# Side chains at a minibinder's interface with cytochrome c

The starting design was a helical minibinder of 83 residues, modelled against a cytochrome c from Alphaproteobacteria.

Target sequence: MLLPAAASGAAADQVDQGQPLYAENCASCHGVKLEGQPDWRRRLDSGRMPAPPHDASGHSWHHSDAALFRLTKQGVAAVVGNGYQSDMPAFAEVLSDDEIRAILDYIKGTWPAKQRQVQAEISRDASALSQ

Starting design: MKYKDMSKKEKKKFKKLKKDIKKLLKENGTDEKKELEIENKILDIAEKYDISYESILDNFLSPENLAVGSPFLEDMYRRIVLD

The two are predicted to dock like this:
Amino acid sequence: MLLPAAASGAAADQVDQGQPLYAENCASCHGVKLEGQPDWRRRLDSGRMPAPPHDASGHSWHHSDAALFRLTKQGVAAVVGNGYQSDMPAFAEVLSDDEIRAILDYIKGTWPAKQRQVQAEISRDASALSQ
Amino acid sequence: MKYKDMSKKEKKKFKKLKKDIKKLLKENGTDEKKELEIENKILDIAEKYDISYESILDNFLSPENLAVGSPFLEDMYRRIVLD
């Protein structure tokens, strides 16, 4: 008996991997339900920002795929620069590029259609303008 | 896209867009509990004028808020309503 070929390809496989990778690497700070930390819009006493939501109530969908990838791989402090302090670490030494993309695909899959469409437009515009 | 880099046509549409967003923010304030609702209305205004949401973010959020997602509605209110 032939099993159906995996017609959905690598993107579908990435989404399937993304949920457990998110749970293992992200959920402790960003929430199992992608809800972020309490009062996430306000700086902590340290001056650092709490982990924001990754659902539509946060601002992750304002960023292109490339920007989200860089923030995850390099960490927030490195991307922002100028001595910015952040509790969001770099995942370059912990996750492969494909694993990072799988996590991001999982996160995006939880968003309402409107937010996904806007974020996709942001990503296409950034890709078109990249040198 | 920053406002200064827009064409005359784009600047005209952007000014109308800014006026509609200003009215929306004055009517709704910066209540954090309404942020997604208000943002969905801003997306509708962006579609009305055929202006990318990225252009709105570029012009109405500080560079820090763009990068790390600090108080979105308060930053927009300050830049659109108070300026």

All structures and outcomes here were computed, and none was confirmed by experiment.

Binder helix 2 supplied much of the interface. Its E32, E35 and D44 formed salt bridges with target R42, R41 and K114, respectively, while its E39 and L43 lay against target W61. From helix 3, Y53 met target W61 and V118, and L57 met target H62. Helices 4 and 5 added contacts with target R42, H59, H62, H63 and Y84. Each mutant was built on the best design so far, called the template, and compared with it.

## Helices 2 and 4 and the nearby loop

The first mutant combined L66S and G69T. Binder L66 had made a backbone hydrogen bond to target H63, and G69 had grazed target W40 and H59. For the complex, the pair was predicted to be about affinity-neutral. T69 settled against target W40, M49 and P52, but the bond to H63 disappeared, as did a backbone bond between binder N40 and target K114. Gains and losses may have cancelled, and the template was kept.

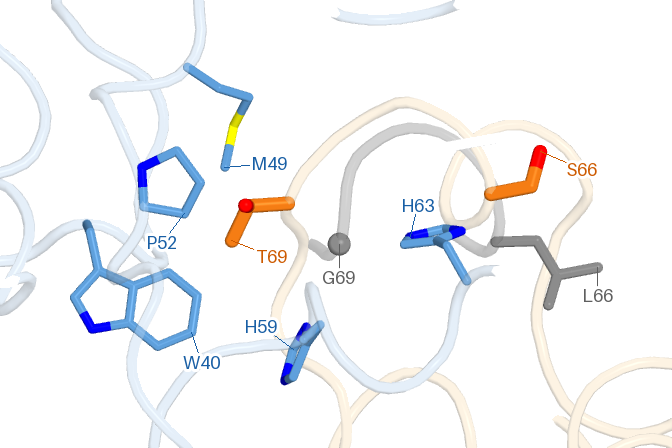
G69T and L66S near target W40, M49, P52, H59 and H63, with old side chains gray, new ones orange and target residues blue. Only one of the repeated predictions is pictured each time, with dashes for its possible hydrogen bonds; the text counts only contacts that most of the models share.

N40W and A67H came next. Binder N40 had hydrogen-bonded to target K114 and Q115, while A67 had only brushed target H63 and V80. With both in place, the binder was predicted to underperform the template by a wide margin. Neither new residue could be placed reliably. Crowding by the larger rings is plausible, but neither replacement was tested alone.

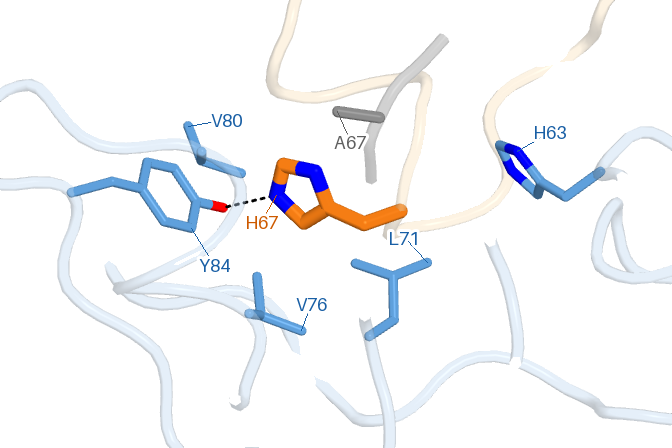
A67H with target H63, L71, V76, V80 and Y84.

E32Y was paired with E64Q. Binder E32 had rested on target R41 and bridged to R42, close to the target's acidic D39, whereas E64 had no consistent partner. In this mutant, predicted recognition of the target was poorer. Y32 still lay on R41, and binder S70 gained a backbone hydrogen bond to target H59, but the salt bridge was gone. That charge pair may have been worth more than relief from repulsion by D39.

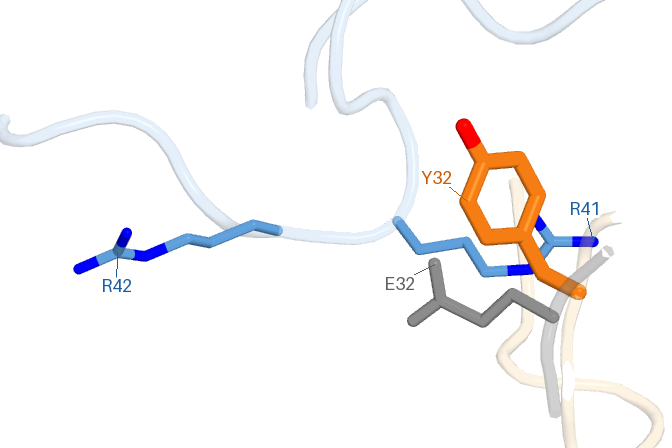
E32Y beside target R41 and R42.

V68T and P71D replaced a valine lying against target Y84 and a loop proline skimming target R41 and R42. Modelled binding remained comparable, and neither was carried forward. T68 kept the Y84 contact, probably because threonine shares valine's branched shape. D71 found no lasting partner despite the nearby arginines, while binder S70 came to rest on target M49.

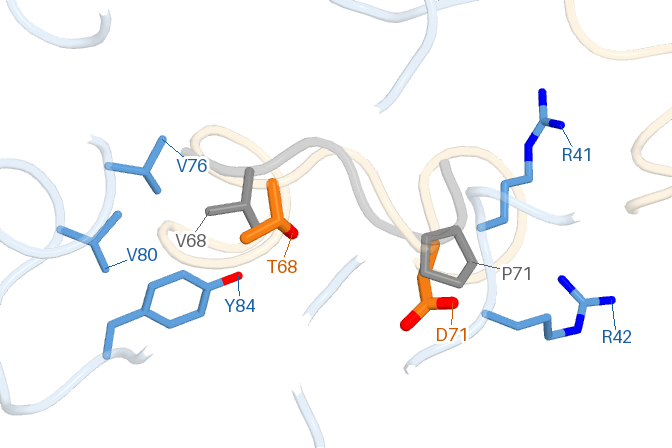
V68T and P71D with target R41, R42, V76, V80 and Y84.

L36M and N40D both altered helix 2, where L36 had touched target A56 and N40 had bonded to target K114 and Q115. Together they were computed to be an affinity-reducing change. The positions of the new side chains were uncertain, so no contact explained the result.

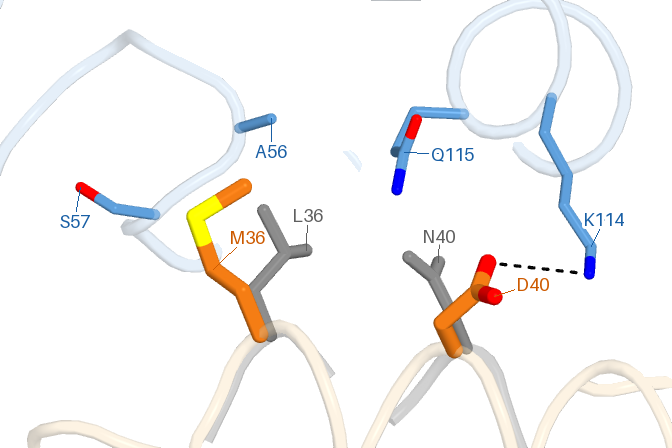
L36M and N40D with target A56, S57, K114 and Q115.

## Helix 3 and the binder's loops

L57V shortened the helix 3 side chain that had leaned on target H62. With it in place, the binder fell far below the template in predicted binding. No dependable placement emerged for V57. Since both residues are hydrophobic, the likely issue was leucine's longer reach, although valine's lower preference for helices could also have contributed.

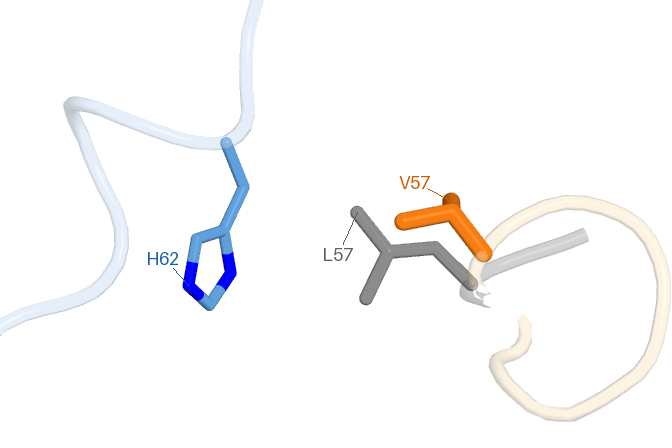
L57V beside target H62.

S52K and E54K put two lysines near the beginning of helix 3. Binder S52 had scarcely reached target D125, and E54 had held its negative charge close to that same aspartate. Predicted recognition was better, and this mutant became the template. K52 lay against target E121 and D125 and formed a salt bridge with the latter, while K54 rested on target I122. Exchanging repulsion for attraction probably suited this acidic patch, though the share of each lysine was not separated.

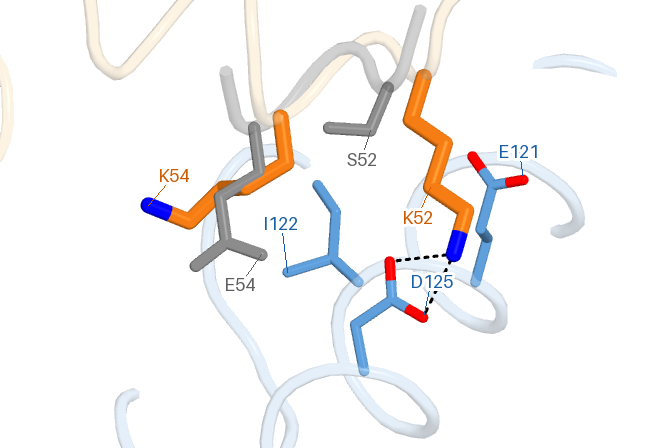
S52K and E54K with target E121, I122 and D125.

P71K changed a loop residue that had no persistent target contact in this template. Computed binding improved, and K71 was carried forward. The lysine had no persistent partner either, so the contacts did not explain the gain. Loop flexibility or overall charge might have mattered, but removing this proline had brought no gain when P71D accompanied V68T.

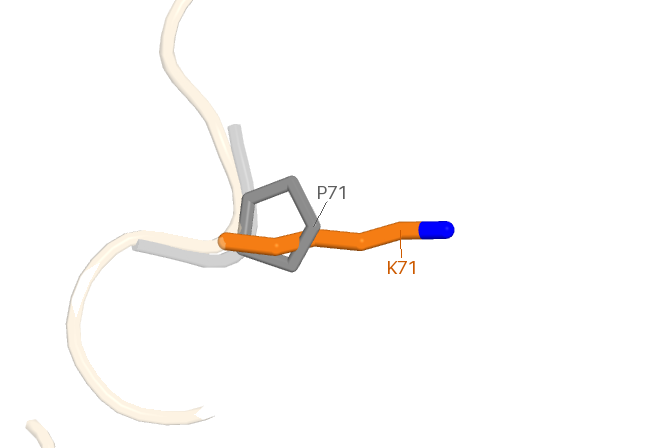
P71K, with no target residue close enough to be drawn.

## Around target K114 and the aromatic residues

N40D was then made alone, at an asparagine that had hydrogen-bonded to target Q115. It was an affinity-reducing change in the prediction. D40 formed a salt bridge with target K114, but the Q115 bond was lost, along with the contact between binder L36 and target A56. Aspartate resembles asparagine in size, yet its charged side chain cannot donate a hydrogen bond. The neutral amide apparently fitted better, even beside a lysine.

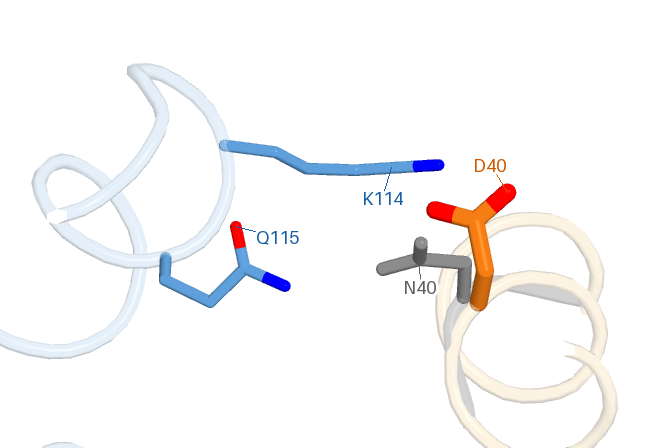
N40D with target K114 and Q115.

L57T and V68A trimmed the side chains that had met target H62 and Y84, respectively. With these in place, the binder was expected to underperform the template severely. Neither smaller residue held a target contact, and binder K54 left target I122, although L43 gained contact with target V118. Together with L57V, this suggested that position 57 needed leucine's length, but the alanine could have added to the loss.

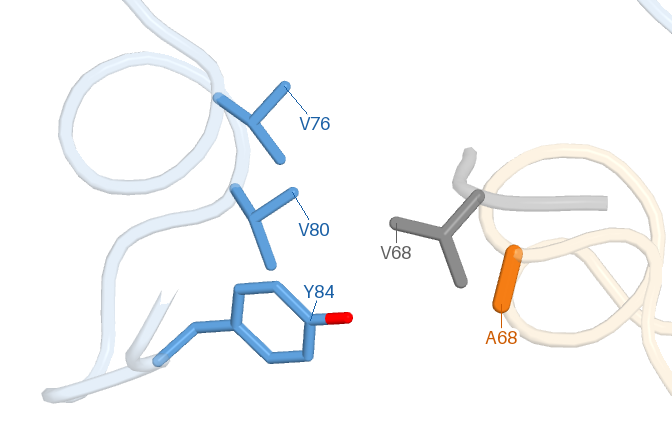
V68A with target V76, V80 and Y84.

S7T was combined with L43I. Binder S7 had made no regular contact with the target, while L43 had sat against target W61 and K114. Modelled recognition was better, and both replacements entered the template. I43 lay against target W61 and V118, binder N40 now pressed on target K114, and T7 remained without a partner. Isoleucine's branching may have fitted this hydrophobic patch more closely, though an indirect contribution from T7 could not be excluded.

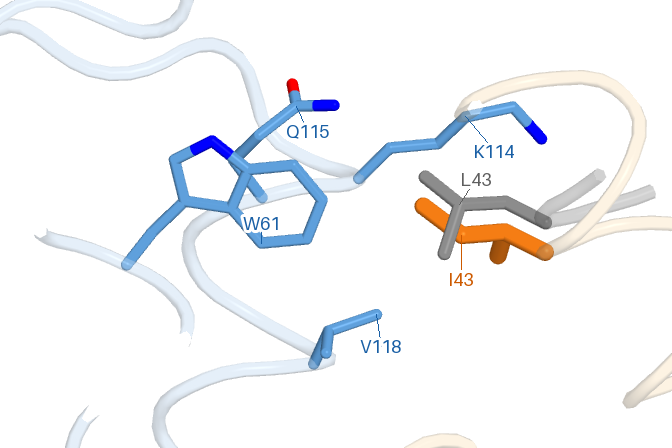
L43I with target W61, K114, Q115 and V118.

E32D and Y53N shortened two interface residues. Binder E32 had rested on target R41 and paired with R42, while Y53 had covered target W61 and V118 and made a backbone hydrogen bond to E121. Predicted binding deteriorated. D32 switched its salt bridge to R41, and N53 added a hydrogen bond to E121 but lost W61. Binder E35 gained packing against target H59, whereas K54 parted from target I122 and E64 lost the template's salt bridge to target R43. The new polar contacts may have been poor compensation for the aromatic ring, although either replacement could have been responsible.

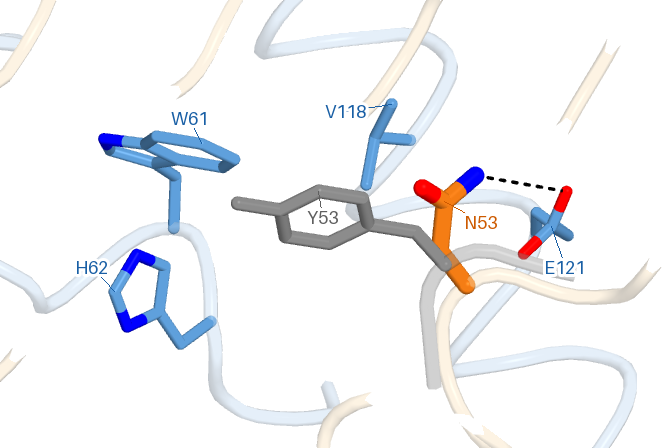
Y53N with target W61, H62, V118 and E121.

## Polar contacts along helix 2

N40D returned alongside L66H. Binder N40 had lain against target K114 and bonded to Q115, and L66 had lightly touched target H63. The pair was predicted to be strongly affinity-reducing. D40 again traded the Q115 bond for a K114 salt bridge, while H66 only grazed target H62 and H63. The drop exceeded that for N40D alone, but the template had also changed, so the histidine could not be assigned the difference.

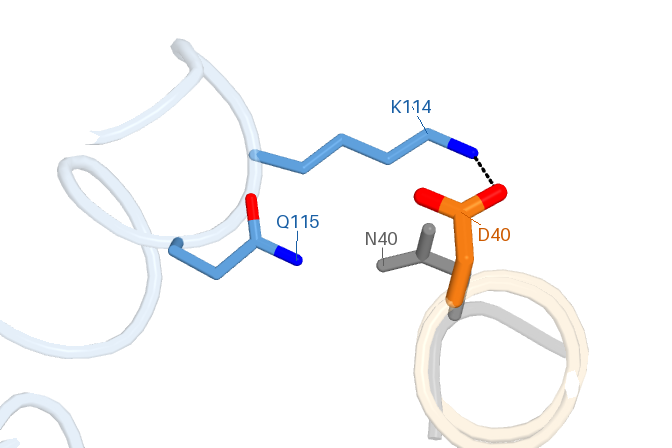
N40D beside target K114 and Q115.

N40E and S70T altered the same asparagine, with its contacts to target K114 and Q115, and a loop serine that had rested on target R41. With both in place, the binder underperformed the template in the prediction. E40 retained both partners, and T70 moved to target M49, so the contacts offered no clear cause. Every mutant with an acid at position 40 had fared worse, which hinted that negative charge was unwelcome there even when the Q115 bond survived.

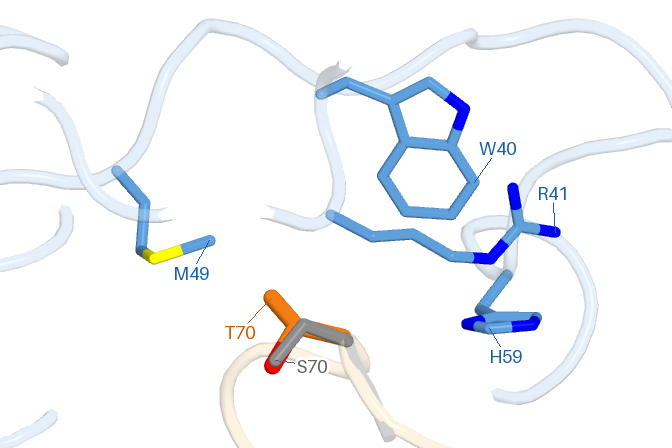
S70T with target W40, R41, M49 and H59.

E35Y replaced a glutamate that had both bridged to target R41 and hydrogen-bonded to target H59. Computed recognition was far poorer. Y35 lay against R41 but made neither polar interaction. A compact carboxylate could serve the arginine and histidine together, and a bulky neutral ring apparently could not.

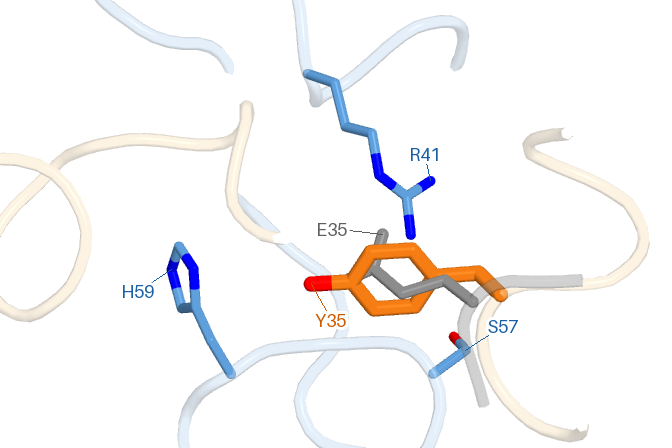
E35Y with target R41, S57 and H59.

## The target's acidic patch and binder helix 4

K52S and N65M restored the starting serine at position 52 and placed a methionine in helix 4. Binder K52 had contacted target E121 and formed a salt bridge with D125, while N65 had no stable partner. Predicted binding deteriorated sharply. Neither new residue held on to the target, the binder shifted its position, and its E64 lost the bridge to target R43. K52 may have anchored this edge of the interface, though the effect of M65 was not isolated.

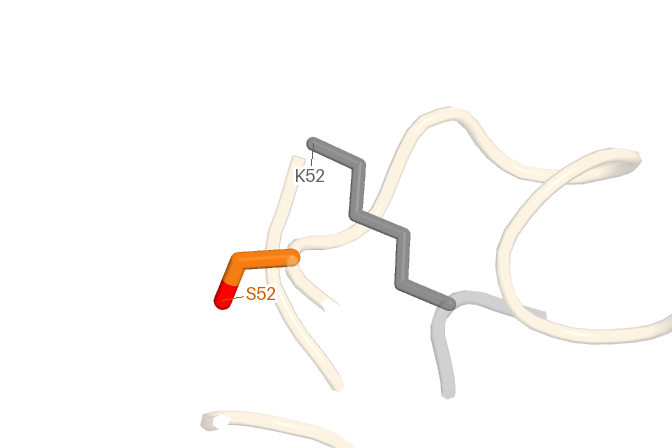
K52S, with the old binder laid onto the new pose and no target residue close enough to be drawn.

## The interface as a whole

The best design carried S7T, L43I, S52K, E54K and P71K. It ranked far above the start in predicted binding, and its interface was modelled with confidence.

Final design: MKYKDMTKKEKKKFKKLKKDIKKLLKENGTDEKKELEIENKIIDIAEKYDIKYKSILDNFLSPENLAVGSKFLEDMYRRIVLD

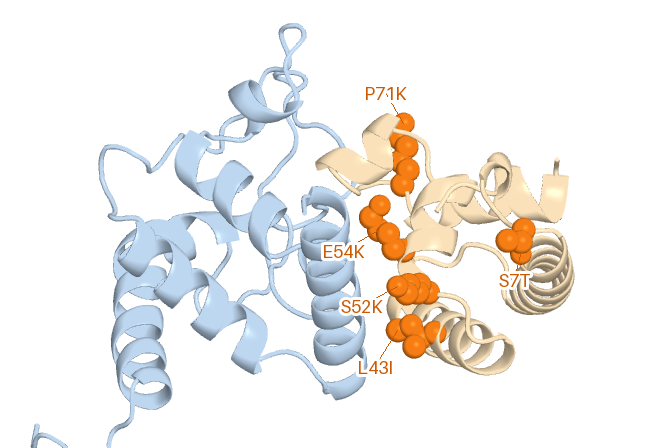
The whole final complex, with the target pale blue, the binder pale orange and side chains that differ from the start as orange spheres.

The predictions favored charges matched to each patch of the target. Its R41 and R42 were best met by glutamates at binder positions 35 and 32, with the clearest evidence for E35, which also bonded to target H59. The target stretch from E121 to D125 favored the lysine pair at binder positions 52 and 54. Lysine was also preferred to proline at position 71, without a direct contact to explain it.

Between the charged patches, the predictions favored hydrophobic side chains with enough reach: binder I43 and Y53 against target W61 and V118, and L57 against target H62. Valine or threonine at position 68 maintained contact with target Y84, and position 40 did best as a neutral asparagine bonded to target Q115. Binder E39, D44 and F72 also contacted the target, but were never varied. The replacements to avoid, by these predictions, were an acid at 40, a shorter side chain at 57 and tyrosine at 35. Paired replacements also argued, less directly, against tryptophan at 40 and against giving up the lysine at 52 or the aromatic ring at 53.